Designing a minibinder against the bacterial bleomycin resistance protein

Target sequence: MKTEFNSIMPVLPSADIERDVTWYKDKTGFEPVFWDNMYAVLNRDNLYLHLQWHADTETDPLLGGSVIRIDVKNIQPLFEEFVQRGTVKADAFKANTPWHTNEFGFFDLNRNAIFIMEG

Starting binder sequence: MKVSIRDLVEALSEANGISVIRTLTEMAVAIKSLGLEVEMRMEGKKGFLVMSEEALEKLEREVARRAEELKAQ

A model of the two together, with the target as the first chain:
Amino acid sequence: MKTEFNSIMPVLPSADIERDVTWYKDKTGFEPVFWDNMYAVLNRDNLYLHLQWHADTETDPLLGGSVIRIDVKNIQPLFEEFVQRGTVKADAFKANTPWHTNEFGFFDLNRNAIFIMEG
Amino acid sequence: MKVSIRDLVEALSEANGISVIRTLTEMAVAIKSLGLEVEMRMEGKKGFLVMSEEALEKLEREVARRAEELKAQ
């Protein structure tokens, strides 16, 4: 019997779920569907993103540095939105990268990197 | 109705034979795809969902339906 792959569920570490739920809503338009102080499920359109709490201590490190790439169509209106939200600066857009994408990126409050890309 | 998020997730996980992590995703998708009216309330450190009895029944059915689809894939 072969292994069947169903989906991937991105879970980003968060040091403060309530803070980050507010930040994601304000800065990215990802809104909480539900959350408590240990976990959040966020949604924008057809995408779901999870946050999982970590104490950010030696024995439960936040780690940070997770990276996700969000593939979009018609990226320019989203870039303009993110500039208006204050999430990125107006000069953050990178056209025709070496990977043949148009993209922009930013960090959340936990140093997780999020790239929005079209290509 | 007011239900603890953690209690609901655990109950749906057990009822449908899918993990807690999967249940979190399926609950969120069900709420959004059906347009269910759900209010979130925090009491101390605990999160609660407030919804009509009808909305809860729809949520439970949709999570069950989605869980069955996953098993059939």

All structures and binding outcomes here come from computed models of the complex, not from measurements.

1. What does M40H do on the binder's second strand, where Met40 rests against target Phe34 and Trp35? Result: The design is predicted to bind better and becomes the parent sequence. His40 leaves Phe34 but stays against Trp35 and hydrogen-bonds to its backbone. That bond, well suited to a polar ring, probably explains the gain.

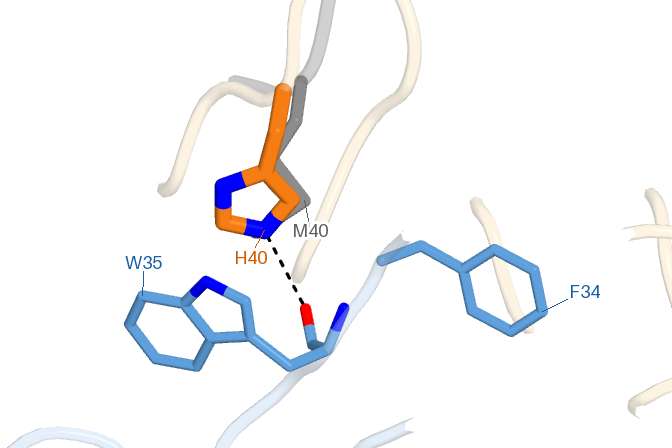
M40H is shown with target Phe34 and Trp35, the old side chain in gray, the new in orange and target residues in blue. The close-ups each come from a single predicted structure, whose polar contacts are dashed; some don't hold up in repeat predictions, and the text doesn't count them.

2. In the binder's second helix, Thr25 only grazes target Met9 and His50. How does T25H fare? Result: The modelled interface improves, and the replacement is kept. His25 lies against target Met9, Tyr48 and His50 and hydrogen-bonds to His50, suggesting that its ring fills space threonine leaves open. Binder Ile21 also reaches target Tyr39, and binder His40 regains target Phe34.

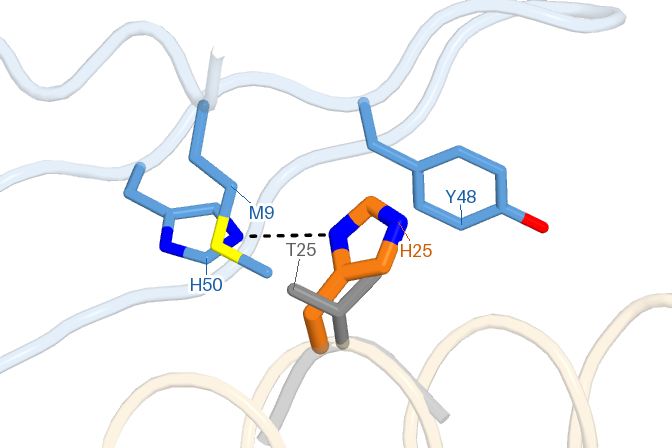
T25H is shown with target Met9, Tyr48 and His50.

3. What follows from S4E, R22Q and L24R? Binder Ser4 has no lasting target contact; in the second helix, Arg22 meets target Ser7 and Met9, and Leu24 touches target Phe34 and Tyr39. Result: The set is predicted to improve binding and is carried forward. Arg24 preserves the aromatic contacts and forms a salt bridge with target Asp36, while binder Arg6 loses its own. Gln22 keeps only Met9, and Glu4 stays free. Arg24 may contribute, but no replacement is isolated.

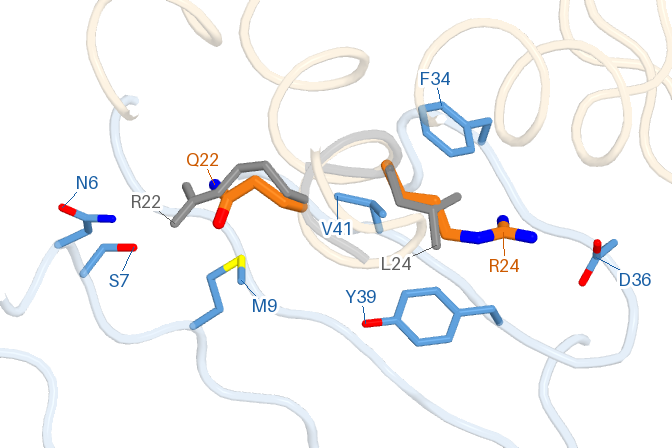
L24R and R22Q are shown with target residues including Ser7, Met9, Phe34, Asp36 and Tyr39.

4. Binder Glu14, Val20 and Phe48, in the first helix, second helix and third strand, make no persistent target contact. What do E14K, V20E and F48Y do? Result: This design is predicted to bind better and becomes the parent sequence. The new residues also stay off the target. Binder Gln22 gains a hydrogen bond to target Ser7, while binder Arg24 loses its salt bridge and binder Ala28 leaves target Phe34. These shifts do not clearly explain the gain.

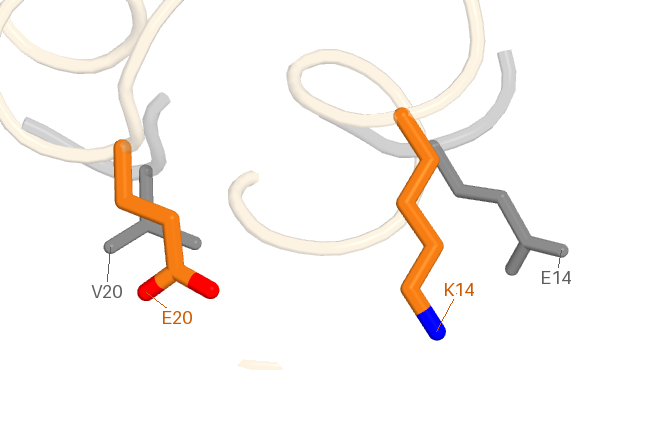
E14K and V20E are shown, with no target residue near enough to draw.

5. How do M42V, L49A and L70V fare together? On the binder's strands, Met42 touches target Trp35 and Asp36, and Leu49 brushes target Phe34; in its third helix, Leu70 meets target Asn6. Result: The modelled interface deteriorates sharply, so the parent sequence stays. Val42 keeps only Trp35, Ala49 loses contact and Val70 scarcely reaches Asn6. The backbone hydrogen bond between binder Lys45 and target Asn37 also disappears. The shorter side chains probably loosen the packing.

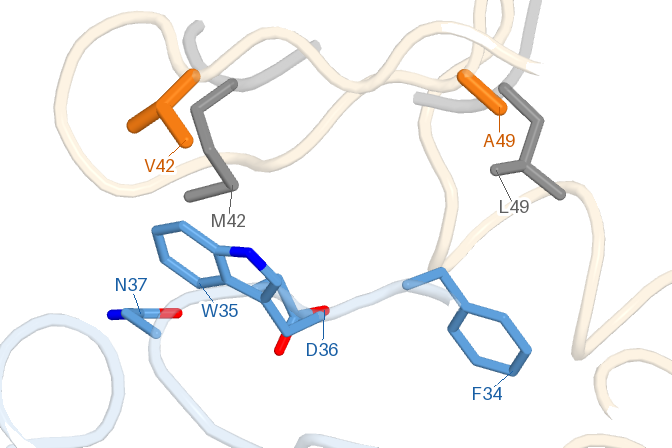
M42V and L49A are shown with target Phe34, Trp35, Asp36 and Asn37.

6. Binder Arg24 lies against target Phe34 and Tyr39. What happens with R24K? Result: The replacement is predicted to impair binding and is dropped. Lys24 touches the same rings, but binder Ile21 loses Tyr39 and binder Ile31 loses Phe34. Positive charge alone seems insufficient; arginine's flat tip may suit these rings better.

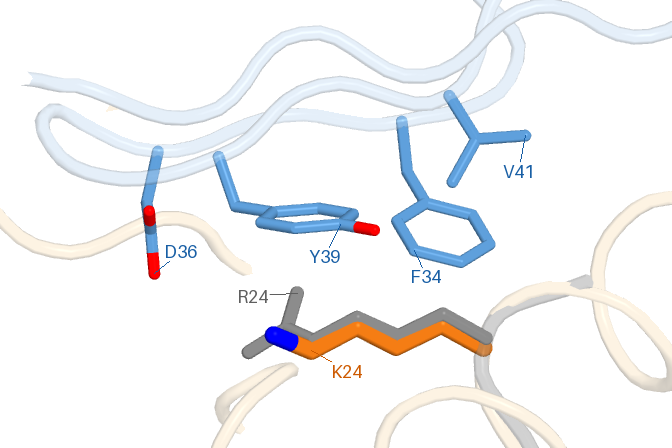
R24K is shown with target Phe34, Asp36, Tyr39 and Val41.

7. What if R24H places a ring beside the same target pair? Result: The design is predicted to bind worse than the parent sequence and is set aside. His24 keeps both contacts and adds target Val41, but binder Gln22 loses its bond to target Ser7. The shorter, stiffer side chain may seat the helix differently.

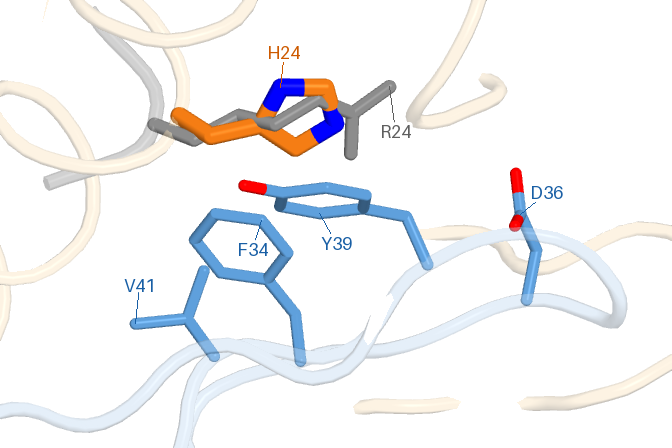
R24H is shown with target Phe34, Asp36, Tyr39 and Val41.

8. Met27, in the binder's second helix, leans on target Phe34. What does M27F do? Result: The modelled interface deteriorates, and methionine stays. Phe27 still touches Phe34, but binder Ile31 no longer does, suggesting that the rigid ring crowds its neighbour.

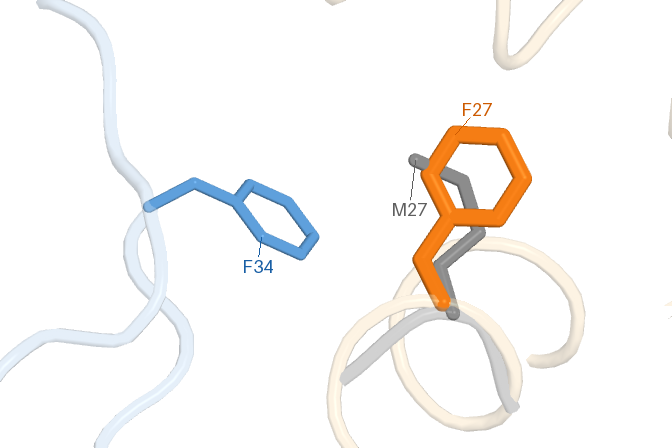
M27F is shown with target Phe34.

9. What comes of Q22E, R24G and K45E? Binder Gln22 meets target Ser7 and Met9, Arg24 covers target Phe34 and Tyr39, and loop residue Lys45 holds target Asn37. Result: The combination is predicted to impair binding and is not kept. Glu22 preserves its contacts and Glu45 adds a hydrogen bond to Asn37, but Gly24 only skims target Phe34 and Val41. Lost packing and glycine's poor support for helices may outweigh the added bond.

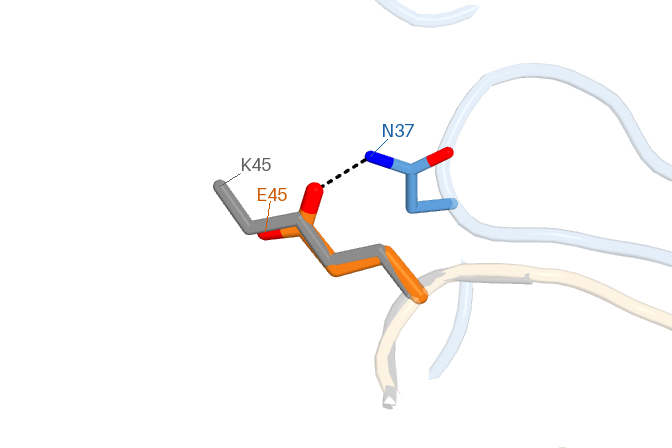
K45E is shown with target Asn37.

10. Binder Gln22 and His40 hydrogen-bond to target Ser7 and Trp35, respectively, while Arg24 touches target Phe34 and Tyr39. How do Q22R, R24M and H40I fare? Result: The design is predicted to bind far worse, and the parent sequence stands. Met24 keeps the aromatic contacts, but Arg22 loses Ser7 and Ile40 loses Trp35. The missing hydrogen bonds are a plausible cause, though the trial cannot apportion the loss.

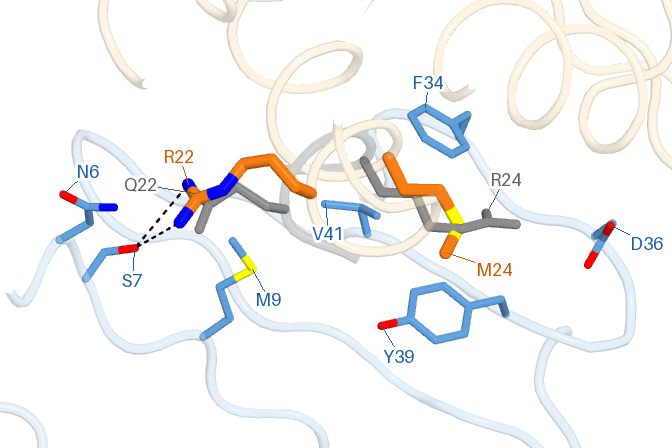
R24M and Q22R are shown with target residues including Ser7, Met9, Phe34 and Tyr39.

11. Along the binder's second helix, Arg24 and Met27 share target Phe34, and Val29 touches target Tyr48. What do R24F, M27F and V29I do? Result: The modelled interface deteriorates greatly, and the set is discarded. Each position keeps its partners and Phe24 adds target Val41, yet binder Gln22 loses target Ser7 and binder Ile31 loses Phe34. As with M27F alone, added bulk may disturb neighbouring contacts.

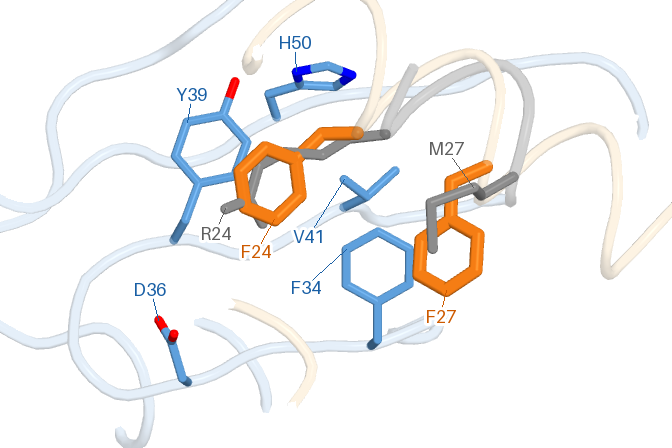
R24F and M27F are shown with target residues including Phe34, Tyr39 and Val41.

12. Gly47, on the binder's third strand, lightly brushes target Trp35 and Asp36. What is the effect of G47N? Result: It is predicted to impair binding severely, so glycine stays. Asn47 touches Asp36 and binder Arg24 regains its salt bridge, but binder Met42 loses Trp35 and Asp36, and binder His40 loses target Phe34. Glycine probably leaves room for the neighbouring strand to pack.

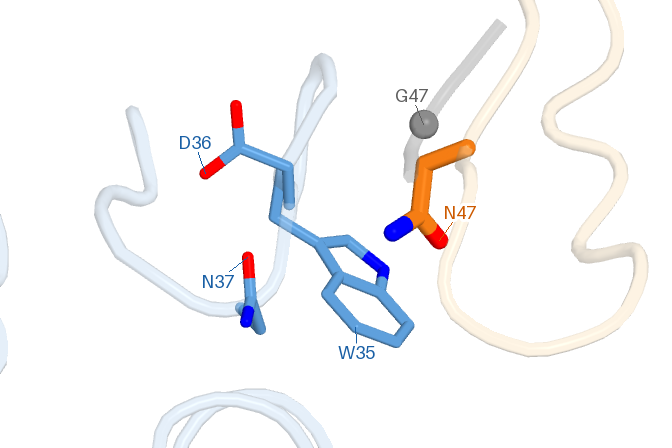
G47N is shown with target Trp35, Asp36 and Asn37.

13. What happens with R6K, R24Y and A28L? In the binder's first helix, Arg6 has a salt bridge to target Asp36 again and a hydrogen bond to target Asn37. Binder Arg24 meets target Phe34 and Tyr39, and Ala28 nestles against target Val33, Val41 and Tyr48. Result: The design is predicted to bind far worse and is dropped. The binder cannot be placed reliably, so its new contacts are unknown. Leucine may overfill alanine's space, but that is conjecture.

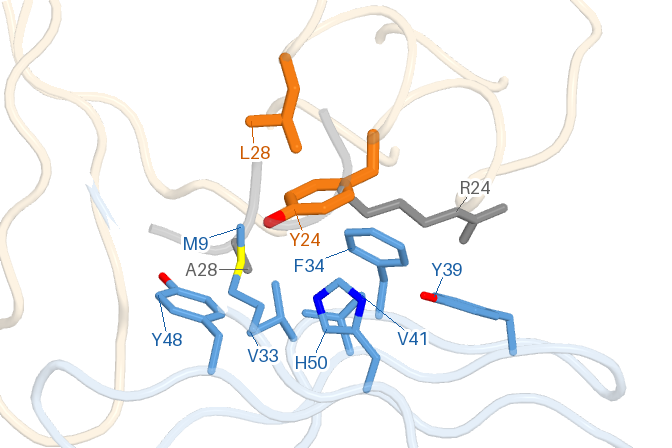
R24Y and A28L are shown with target residues including Val33, Phe34, Tyr39, Val41 and Tyr48.

14. Binder Ile31, in the second helix, touches target Val33 and Phe34, Met42 meets target Trp35 and Asp36, and Lys45 holds target Asn37. What follows from I31W, M42Y and K45S? Result: The modelled interface deteriorates markedly, leaving the parent sequence in place. Those contacts persist, and Tyr42 adds target Glu18 and Asn37. However, binder Ile21 and Gln22 lose target Tyr39 and Ser7, respectively, perhaps because the large rings shift the helix.

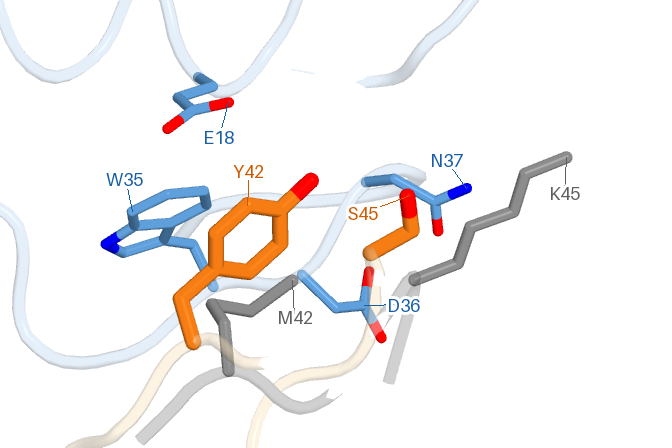
M42Y and K45S are shown with target Glu18, Trp35, Asp36 and Asn37.

15. How do H25Y, V29F and L70T fare? Binder His25 touches target Met9, Tyr48 and His50, Val29 meets target Tyr48, and Leu70 meets target Asn6. Result: The design is predicted to bind worse and is not kept. Phe29 and Thr70 retain their partners, but Tyr25 neither touches nor hydrogen-bonds to His50. That loss is a likely contributor, consistent with trial 2.

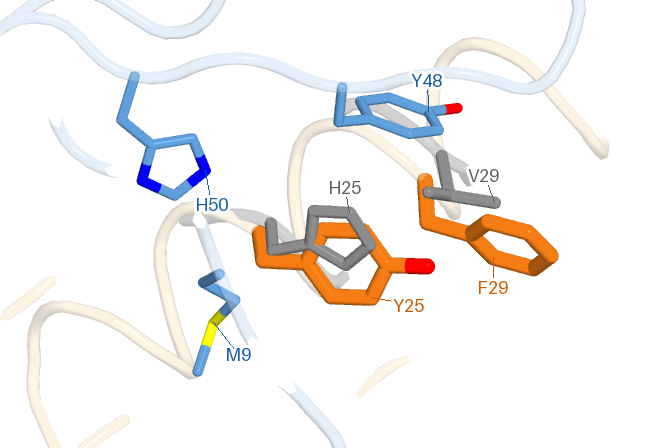
H25Y and V29F are shown with target Met9, Tyr48 and His50.

16. Ile5, in the binder's first helix, rests on target Phe34. What does I5Q do? Result: The replacement is predicted to impair binding greatly and is dropped. Gln5 keeps Phe34 and hydrogen-bonds to the backbone of target Trp35, but binder Ile21, Gln22 and Ile31 lose target Tyr39, Ser7 and Phe34, respectively. A polar amide probably unsettles the hydrophobic cluster around Phe34.

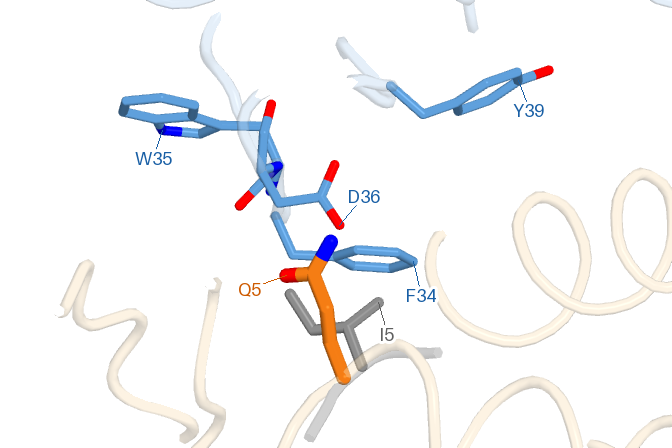
I5Q is shown with target Phe34, Trp35, Asp36 and Tyr39.

The best design comes from trial 4 and carries S4E, E14K, V20E, R22Q, L24R, T25H, M40H and F48Y. It is predicted to bind far better than the start, with a confidently modelled interface.

Final binder sequence: MKVEIRDLVEALSKANGISEIQTRHEMAVAIKSLGLEVEHRMEGKKGYLVMSEEALEKLEREVARRAEELKAQ

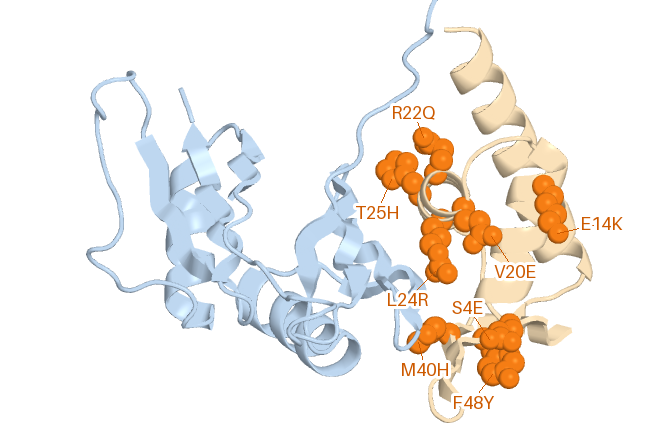
The final complex is shown with the target in pale blue, the binder in pale orange and changed side chains as orange spheres.

For this target, the predictions favor surrounding its Phe34 with nonaromatic hydrophobic side chains, here binder Ile5, Met27 and Ile31. At binder position 24, arginine suits target Phe34 and Tyr39 better than lysine or histidine does. Histidines at binder positions 25 and 40 combine packing with hydrogen bonds to target His50 and the Trp35 backbone, and each is predicted to improve binding as a single replacement.

The models also favor glycine at binder position 47 and, on evidence from combined replacements only, small Ala28 and long, flexible Met42. They argue against extra aromatic bulk along the second helix, glutamine at position 5, and any new contact gained at the expense of neighbouring ones.